# Swaps in a nanobody against Gar1

The starting design is a nanobody modelled on Gar1, an H/ACA RNA-protein complex protein from Nitrososphaerota.

Target: MEEVGTVLRRARSGMVIVKLKREPKEGQVLCDSKGRPVGKVVEVFGPVRSPYASLMPKTDRVEGLLGEKVFTRD

Starting binder: QVQLQESGGGLVQAGGSLRLSCAASGSNPVSYFIDWDRQAPGKQRELVATISYRGRIKYADSVKGRFTISRDNAKNTVYLQMNSLKPEDTAVYYCNAMSIDEGDELVVYWGQGTQVTVSS

In silico complex, binder last:
């Protein structure tokens, strides 16, 4: 698994906001450190030097993920 | 820093329409998510509608089919078209915007609100 970024917060829409270390593909599913799905990338935004992503959640435990890393399988 | 200014509120008869605007200004007024909330007297603030930078939209169930959110990124302005208004839509309507400041941190800005009053 390759580290993509860190979960920062949940947007008012319900989307999970991630501060990116690596830019994922739109539609890619990101996982926690145990490989459990966190969410699907819906858009990448922010400045090129400091990008963010919004994820459609695939878990109801988002509050337990705040501050935690998210990964791809590659 | 970003400032948000709501406008377009007022008094309207039930069944009528209003168009709210939320204009962002400042040195770098790019807003990535913009939400409309409302708060009626004695009630908790509730989310009405949200729009992302690329136009992904979500509405509260109570306003679906009646309200339409849109944005004009060139003007840094978001609109809420409110049709078929009901007395229960009476509230102060607030916009808020999630933006990224010069230090690369997510920051949320709030407007001061605009009153919408729907008479029966």
């Amino acid at each position: 698994m390759e580290e993509v970024g860190t979960v920062l917060r949940r947007a008012r829409s319900g989307m999970v906001i991630v501060k990116l270390k690596r830019e994922p593909k739109e539609g890619q599913v990101l996982c926690d450190s145990k490989g459990r799905p966190v969410g699907k990338v819906v858009e990448v935004f922010g400045p090129v030097r400091s990008p963010y992503a919004s994820l459609m959640p695939k878990t109801d435990r988002v509050e337990g993920l705040l501050g935690e890393k998210v990964f791809t399988r590659d | 820093q970003v400032q948000l200014q709501e406008s377009g509120g007022g008094l309207v008869q039930a069944g009528g329409s209003l168009r709210l605007s939320c204009a962002a200004s400042g040195s770098n007024p790019v807003s990535y998510f913009i939400d409309w909330d409302r708060q009626a007297p004695g009630k908790q603030r509730e989310l009405v509608a949200t729009i992302s930078y690329r136009g992904r939209i979500k509405y509260a169930d109570s306003v679906k089919g009646r309200f339409t959110i849109s944005r004009d990124n060139a003007k840094n302005t978001v609109y809420l078209q409110m049709n078929s208004l009901k007395p229960e839509d009476t509230a102060v309507y607030y916009c808020n915007a999630m933006s990224i400041d010069e230090g690369d941190e997510l920051v949320v800005y709030w407007g001061q609100g605009t009153q919408v009053t729907v008479s029966s």

Numbering runs sequentially along each chain, not by an antibody scheme. The binder's CDR1 lies against target Ile17, Phe45 and Gly46, and CDR2 meets Ser13, Glu26, Val42 and Glu43. CDR3 spans target Arg9, Ala11, Pro47, Ser50 and Tyr52, while framework Asp37 forms a salt bridge with target Arg12.

All structures and outcomes here are computed, not measured. Each variant is built on, and compared with, the best design so far, called the reference. Every swap is in the binder.

## Asn96 to Gln, Asp104 to Gln

In CDR3, Asn96 grazes target Arg12, while Asp104 touches target Ser50 and makes a backbone hydrogen bond with Tyr52. The variant is predicted to engage the target about as strongly as the reference. Gln104 adds contact with target Pro47 and a backbone bond to Ser50, without evident benefit.

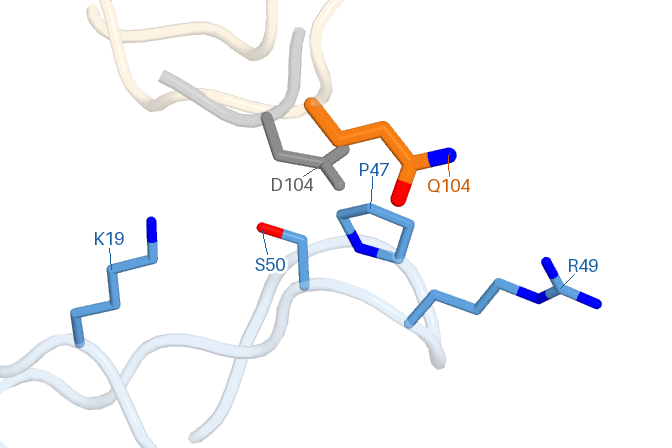
Asp104 to Gln near target Lys19, Pro47, Arg49 and Ser50, with the old side chain gray, the new orange and target residues blue. Each close-up shows one of several predicted models, with close polar atoms joined by dashes; a bond that most other predictions lack is treated as absent in the text.

## Ser52 to Phe, Asp104 to Asn

Ser52 in CDR2 hydrogen-bonds to target Glu43, and Asp104 sits by target Ser50 and Tyr52. Of the two designs, the better predicted binder is the reference. The variant's placement is uncertain. Phenylalanine cannot replace serine's hydroxyl, though either swap could be responsible.

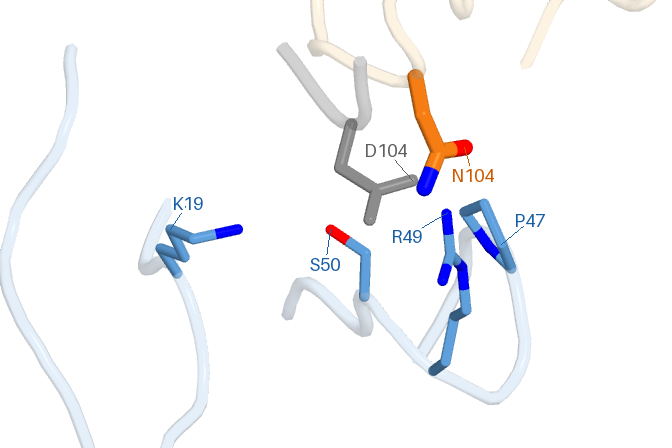
Asp104 to Asn near target Lys19, Pro47, Arg49 and Ser50.

## Tyr32 to Phe

Tyr32 in CDR1 rests against target Phe45 and Gly46. Against the reference, the prediction reads: roughly equivalent. The hydroxyl may be dispensable, but the variant cannot be placed reliably, leaving that in doubt.

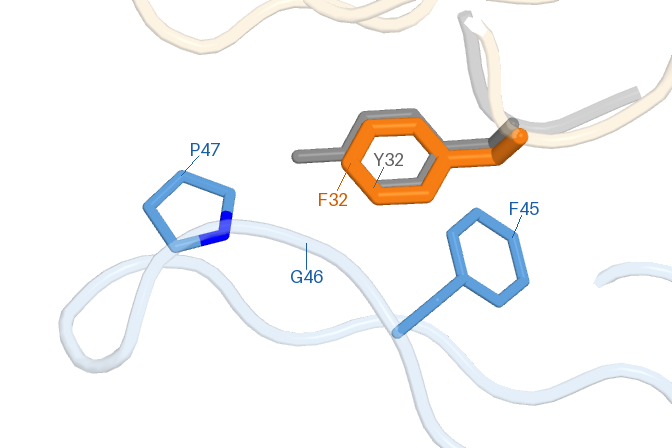
Tyr32 to Phe near target Phe45, Gly46 and Pro47.

## Val108 to Asp

Val108 in CDR3 only brushes target Arg9. Predicted affinity increases over the reference. Asp108 forms a salt bridge with Arg9, probably supplying a charge partner that valine could not. This variant becomes the reference.

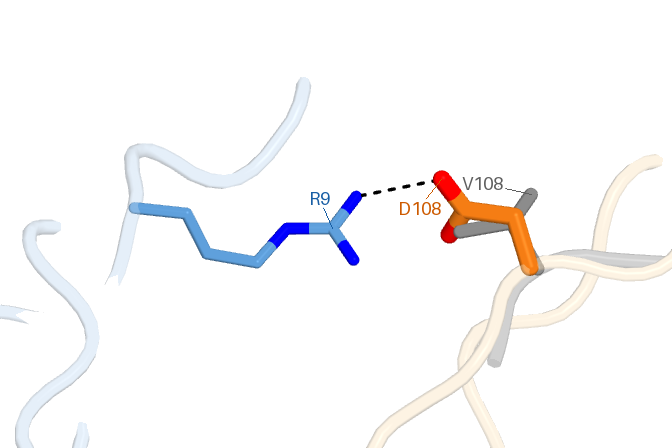
Val108 to Asp beside target Arg9.

## Ser52 to Tyr, Arg54 to Asn

In CDR2, Ser52 bonds to target Glu43, while Arg54 touches Glu43 and salt-bridges to target Glu26. For this variant, predicted affinity falls below the reference. No dependable arrangement emerges. Bulk at 52 or lost positive charge beside the target's glutamates could each explain it.

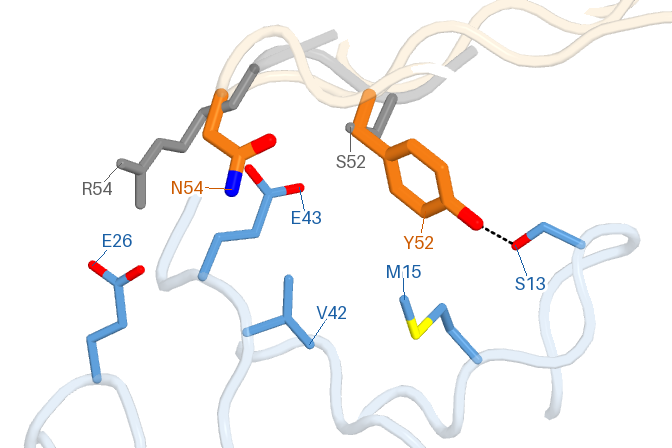
Ser52 to Tyr and Arg54 to Asn near target Glu26, Val42 and Glu43.

## Thr50 to Ser

Thr50 in CDR2 lies against target Ser13. With serine, modelled binding is about flat against the reference. The contact persists and binder Asp104 picks up target Pro47. Threonine's methyl seems to contribute little.

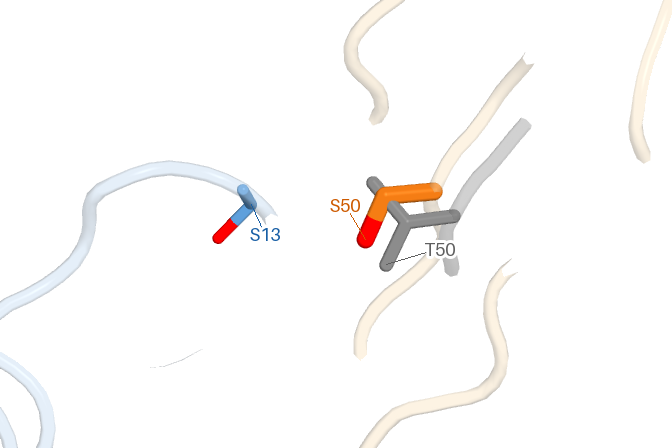
Thr50 to Ser beside target Ser13.

## Arg56 to Tyr, Lys58 to Ser

In CDR2, Arg56 touches target Met15 and Val42, and Lys58 hydrogen-bonds to the backbone of target Ser13. The variant is expected to engage the target much as the reference does.

Tyr56 lies against target Met15 and Met56, while Ser58 has no lasting contact. Binder Phe33 gains target Met15, and Asp104 gains Pro47, so gains and losses may cancel.

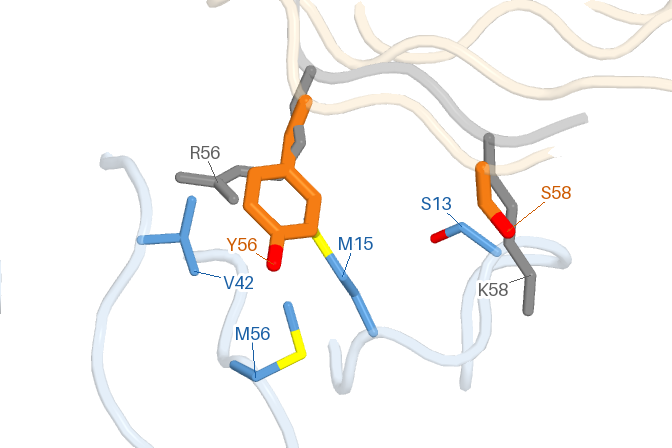
Arg56 to Tyr and Lys58 to Ser near target Ser13, Met15, Val42 and Met56.

## Tyr53 to Ile

Tyr53 in CDR2 skims target Glu43. Between variant and reference, neither is clearly the better predicted binder. Ile53 makes no consistent contact, suggesting the ring contributes little in this design.

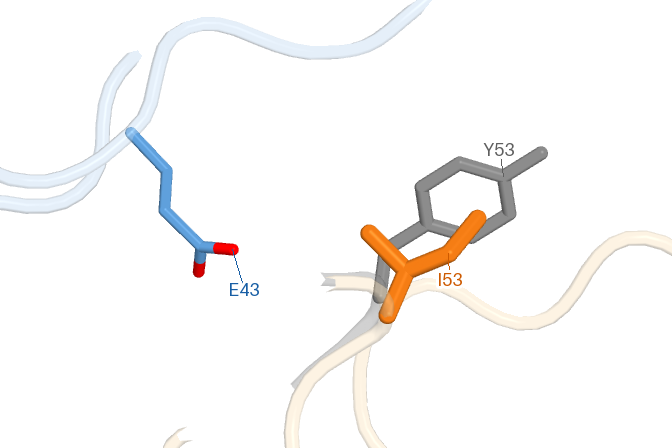
Tyr53 to Ile near target Glu43.

## Asp35 to Ile, Met98 to Gln

Asp35 in CDR1 touches target Arg12, and Met98 in CDR3 lies on target Arg9 and Ala11. The computed verdict against the reference: worse. The binder's position is unresolved. Removing an acid beside these arginines may hurt, but the swaps cannot be separated.

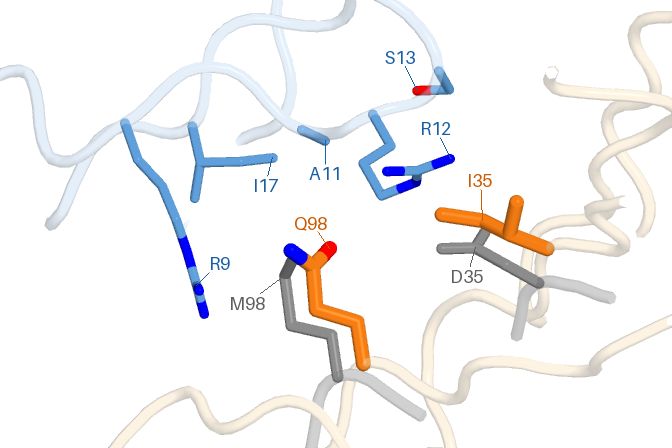
Asp35 to Ile and Met98 to Gln near target Arg9, Ala11 and Arg12.

## Ser52 to Arg

Ser52 offers its hydroxyl to target Glu43. With arginine, predicted affinity decreases from the reference, and no reliable fit is found despite the complementary charge. Every bulky replacement so far accompanies a loss, suggesting limited room here.

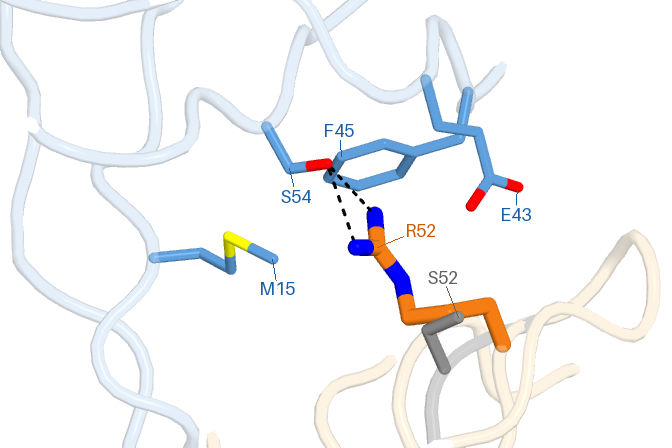
Ser52 to Arg near target Met15, Glu43, Phe45 and Ser54.

## Asn96 to Gly, Ile100 to Pro

Asn96 grazes target Arg12, and Ile100 in CDR3 contacts target Pro47 and Tyr52. Expected affinity stays about level with the reference. Gly96 loses its contact and Pro100 keeps only Pro47, so the lost contacts appear minor here.

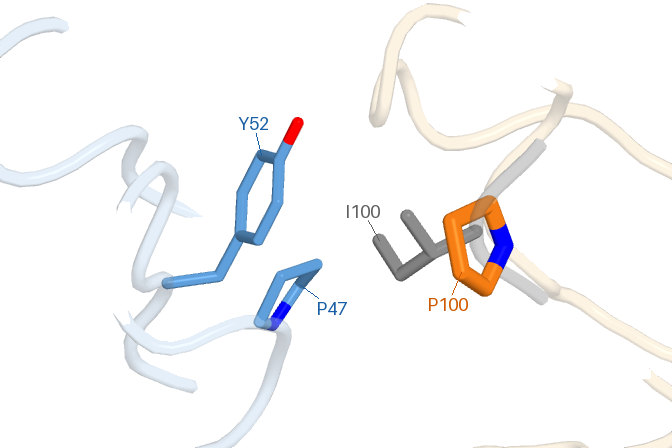
Ile100 to Pro near target Pro47 and Tyr52.

## Asp35 to Asn, Met98 to Glu

Asp35 adjoins target Arg12, and Met98 covers target Arg9 and Ala11. With both swaps, predicted binding is up sharply against the reference.

Glu98 salt-bridges to target Arg9, touches Ala11 and Arg12, and hydrogen-bonds to the Arg12 backbone, while Asn35 keeps only slight contact with Arg12. CDR1 also shifts: binder Val30 gains target Phe45, Gly46 and Pro47, Tyr32 leaves Gly46, and Phe33 leaves Ile17 and Phe45.

An acid suits this basic patch, but the credit belongs to the pair. This variant becomes the reference.

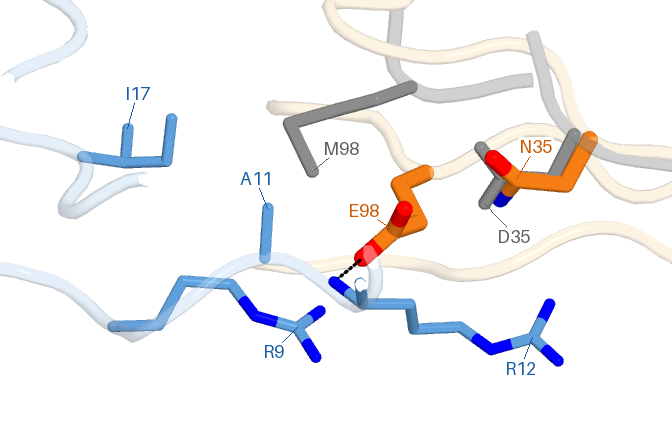
Asp35 to Asn and Met98 to Glu near target Arg9, Ala11, Arg12 and Ile17.

## Tyr32 to Phe, Thr50 to Pro

Tyr32 now hydrogen-bonds to target Arg9 and lies against Ala11, Ile17 and Phe45, while Thr50 touches target Ser13. The variant is predicted to engage the target more strongly than the reference.

Phe32 keeps the same neighbours without the hydrogen bond, and Pro50 still meets Ser13. A plain ring may suit this largely nonpolar patch, or proline may stiffen CDR2. Both swaps enter the new reference.

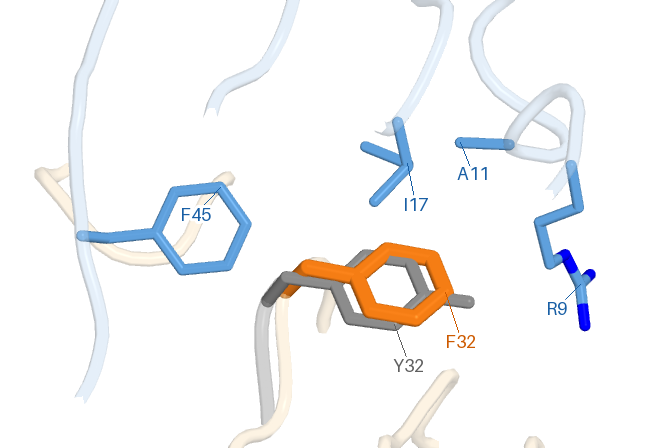
Tyr32 to Phe near target Arg9, Ala11, Ile17 and Phe45.

## Phe32 to Gly, Ile100 to Thr

Phe32 sits among target Arg9, Ala11, Ile17 and Phe45, and Ile100 touches target Tyr52. Of the two designs, the reference is by far the better predicted binder.

Gly32 retains only a glancing contact with Phe45, and binder Val30 loses its hold on target Phe45 through Pro47. Thr100 touches target Pro47 and Tyr52. New contacts, from binder Phe33 to target Ile17, Tyr53 to Glu43 and Arg54 to Glu26, do not compensate. The missing ring is the likelier cause, though it is not isolated.

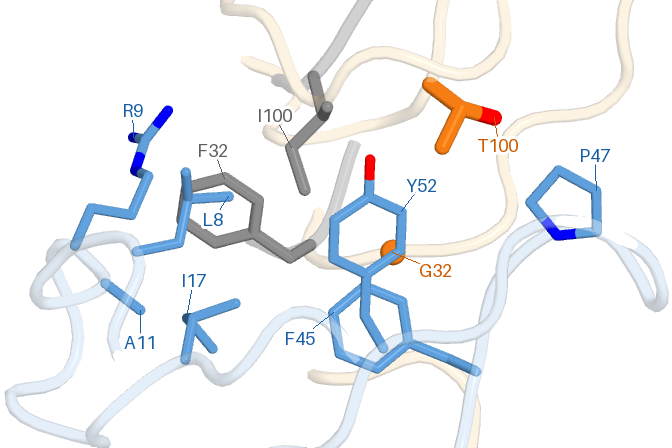
Phe32 to Gly and Ile100 to Thr near target Arg9, Ile17, Phe45, Pro47 and Tyr52.

## Glu98 to Asp

Glu98 links target Arg9 with the Arg12 backbone. The prediction against the reference reads: far worse. The complex cannot be modelled with confidence. Aspartate keeps the charge but is one methylene shorter, so reach probably matters too.

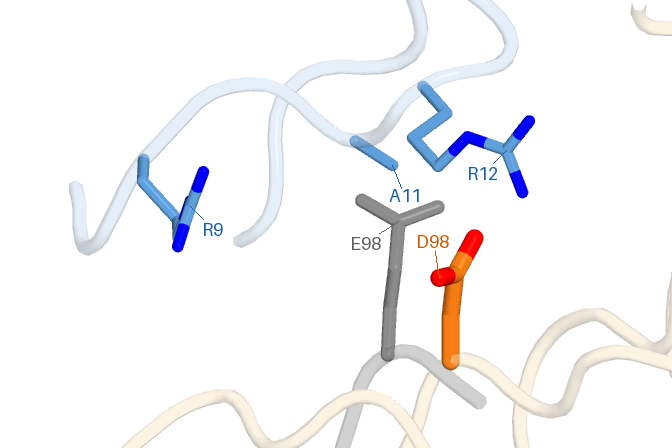
Glu98 to Asp near target Arg9, Ala11 and Arg12.

## Arg56 to Trp

Arg56 rests on target Val42. With tryptophan, modelled affinity decreases relative to the reference. Trp56 keeps Val42 and adds target Met15 and Met56, so the contacts do not explain the loss.

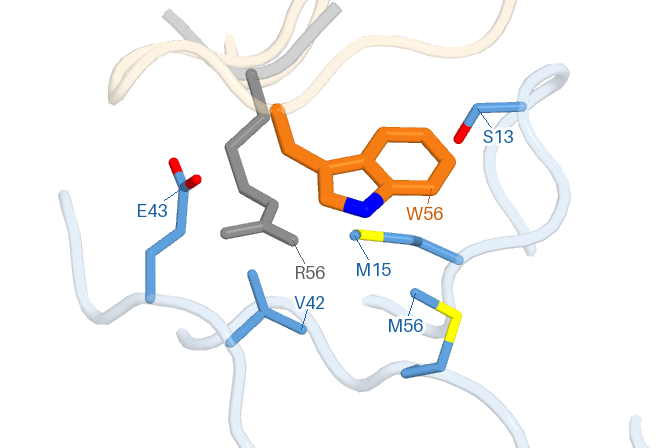
Arg56 to Trp near target Met15, Val42, Glu43 and Met56.

## Arg56 to Thr

Arg56 again starts against target Val42. For this variant, predicted affinity falls far below the reference. Thr56 trades that contact for a hydrogen bond to target Glu43. Length or positive charge may help here, although tyrosine was tolerated alongside Ser58 in an earlier design.

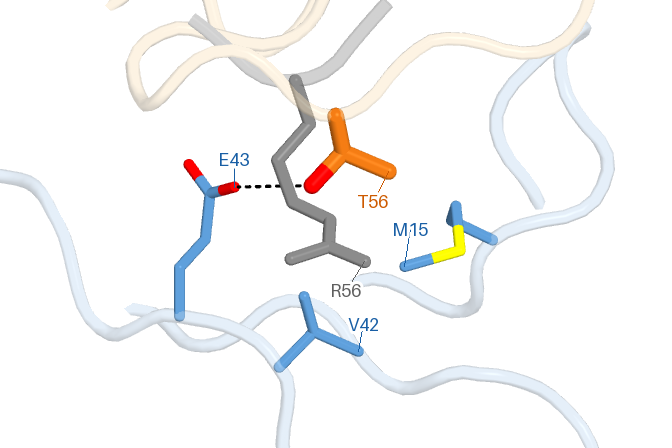
Arg56 to Thr near target Met15, Val42 and Glu43.

## What the predictions favor against Gar1

The best design carries Tyr32 to Phe, Asp35 to Asn, Thr50 to Pro, Met98 to Glu and Val108 to Asp. It is predicted to bind far better than the start, with a confidently modelled interface.

Final binder: QVQLQESGGGLVQAGGSLRLSCAASGSNPVSFFINWDRQAPGKQRELVAPISYRGRIKYADSVKGRFTISRDNAKNTVYLQMNSLKPEDTAVYYCNAESIDEGDELVDYWGQGTQVTVSS

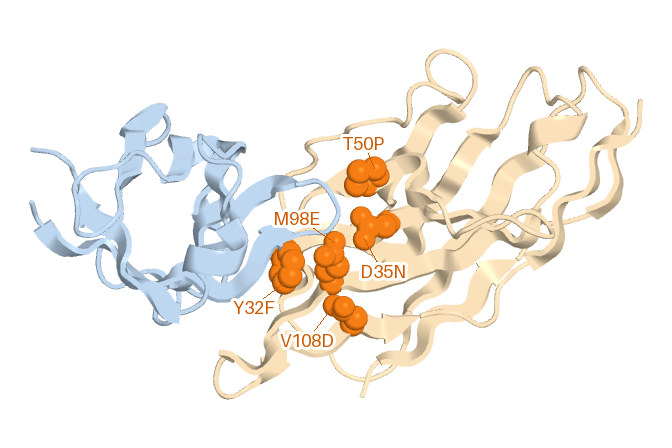
The final complex, with the target pale blue, the binder pale orange and changed side chains as orange spheres.

The predictions favor acids facing the target's arginines: binder Glu98 and Asp108 at Arg9, and Asp37, never varied, at Arg12. They also favor an aromatic ring at binder position 32 over target Ala11, Ile17 and Phe45, with Val30 alongside. In CDR2, they favor a small hydroxyl at 52 for target Glu43 and arginine at 56 against target Val42. Binder positions 53, 96 and 100 look more forgiving, at least in the earlier designs.

The changes to avoid in the binder are bulk at 52, aspartate at 98, threonine or tryptophan at 56, and probably removal of the ring at 32.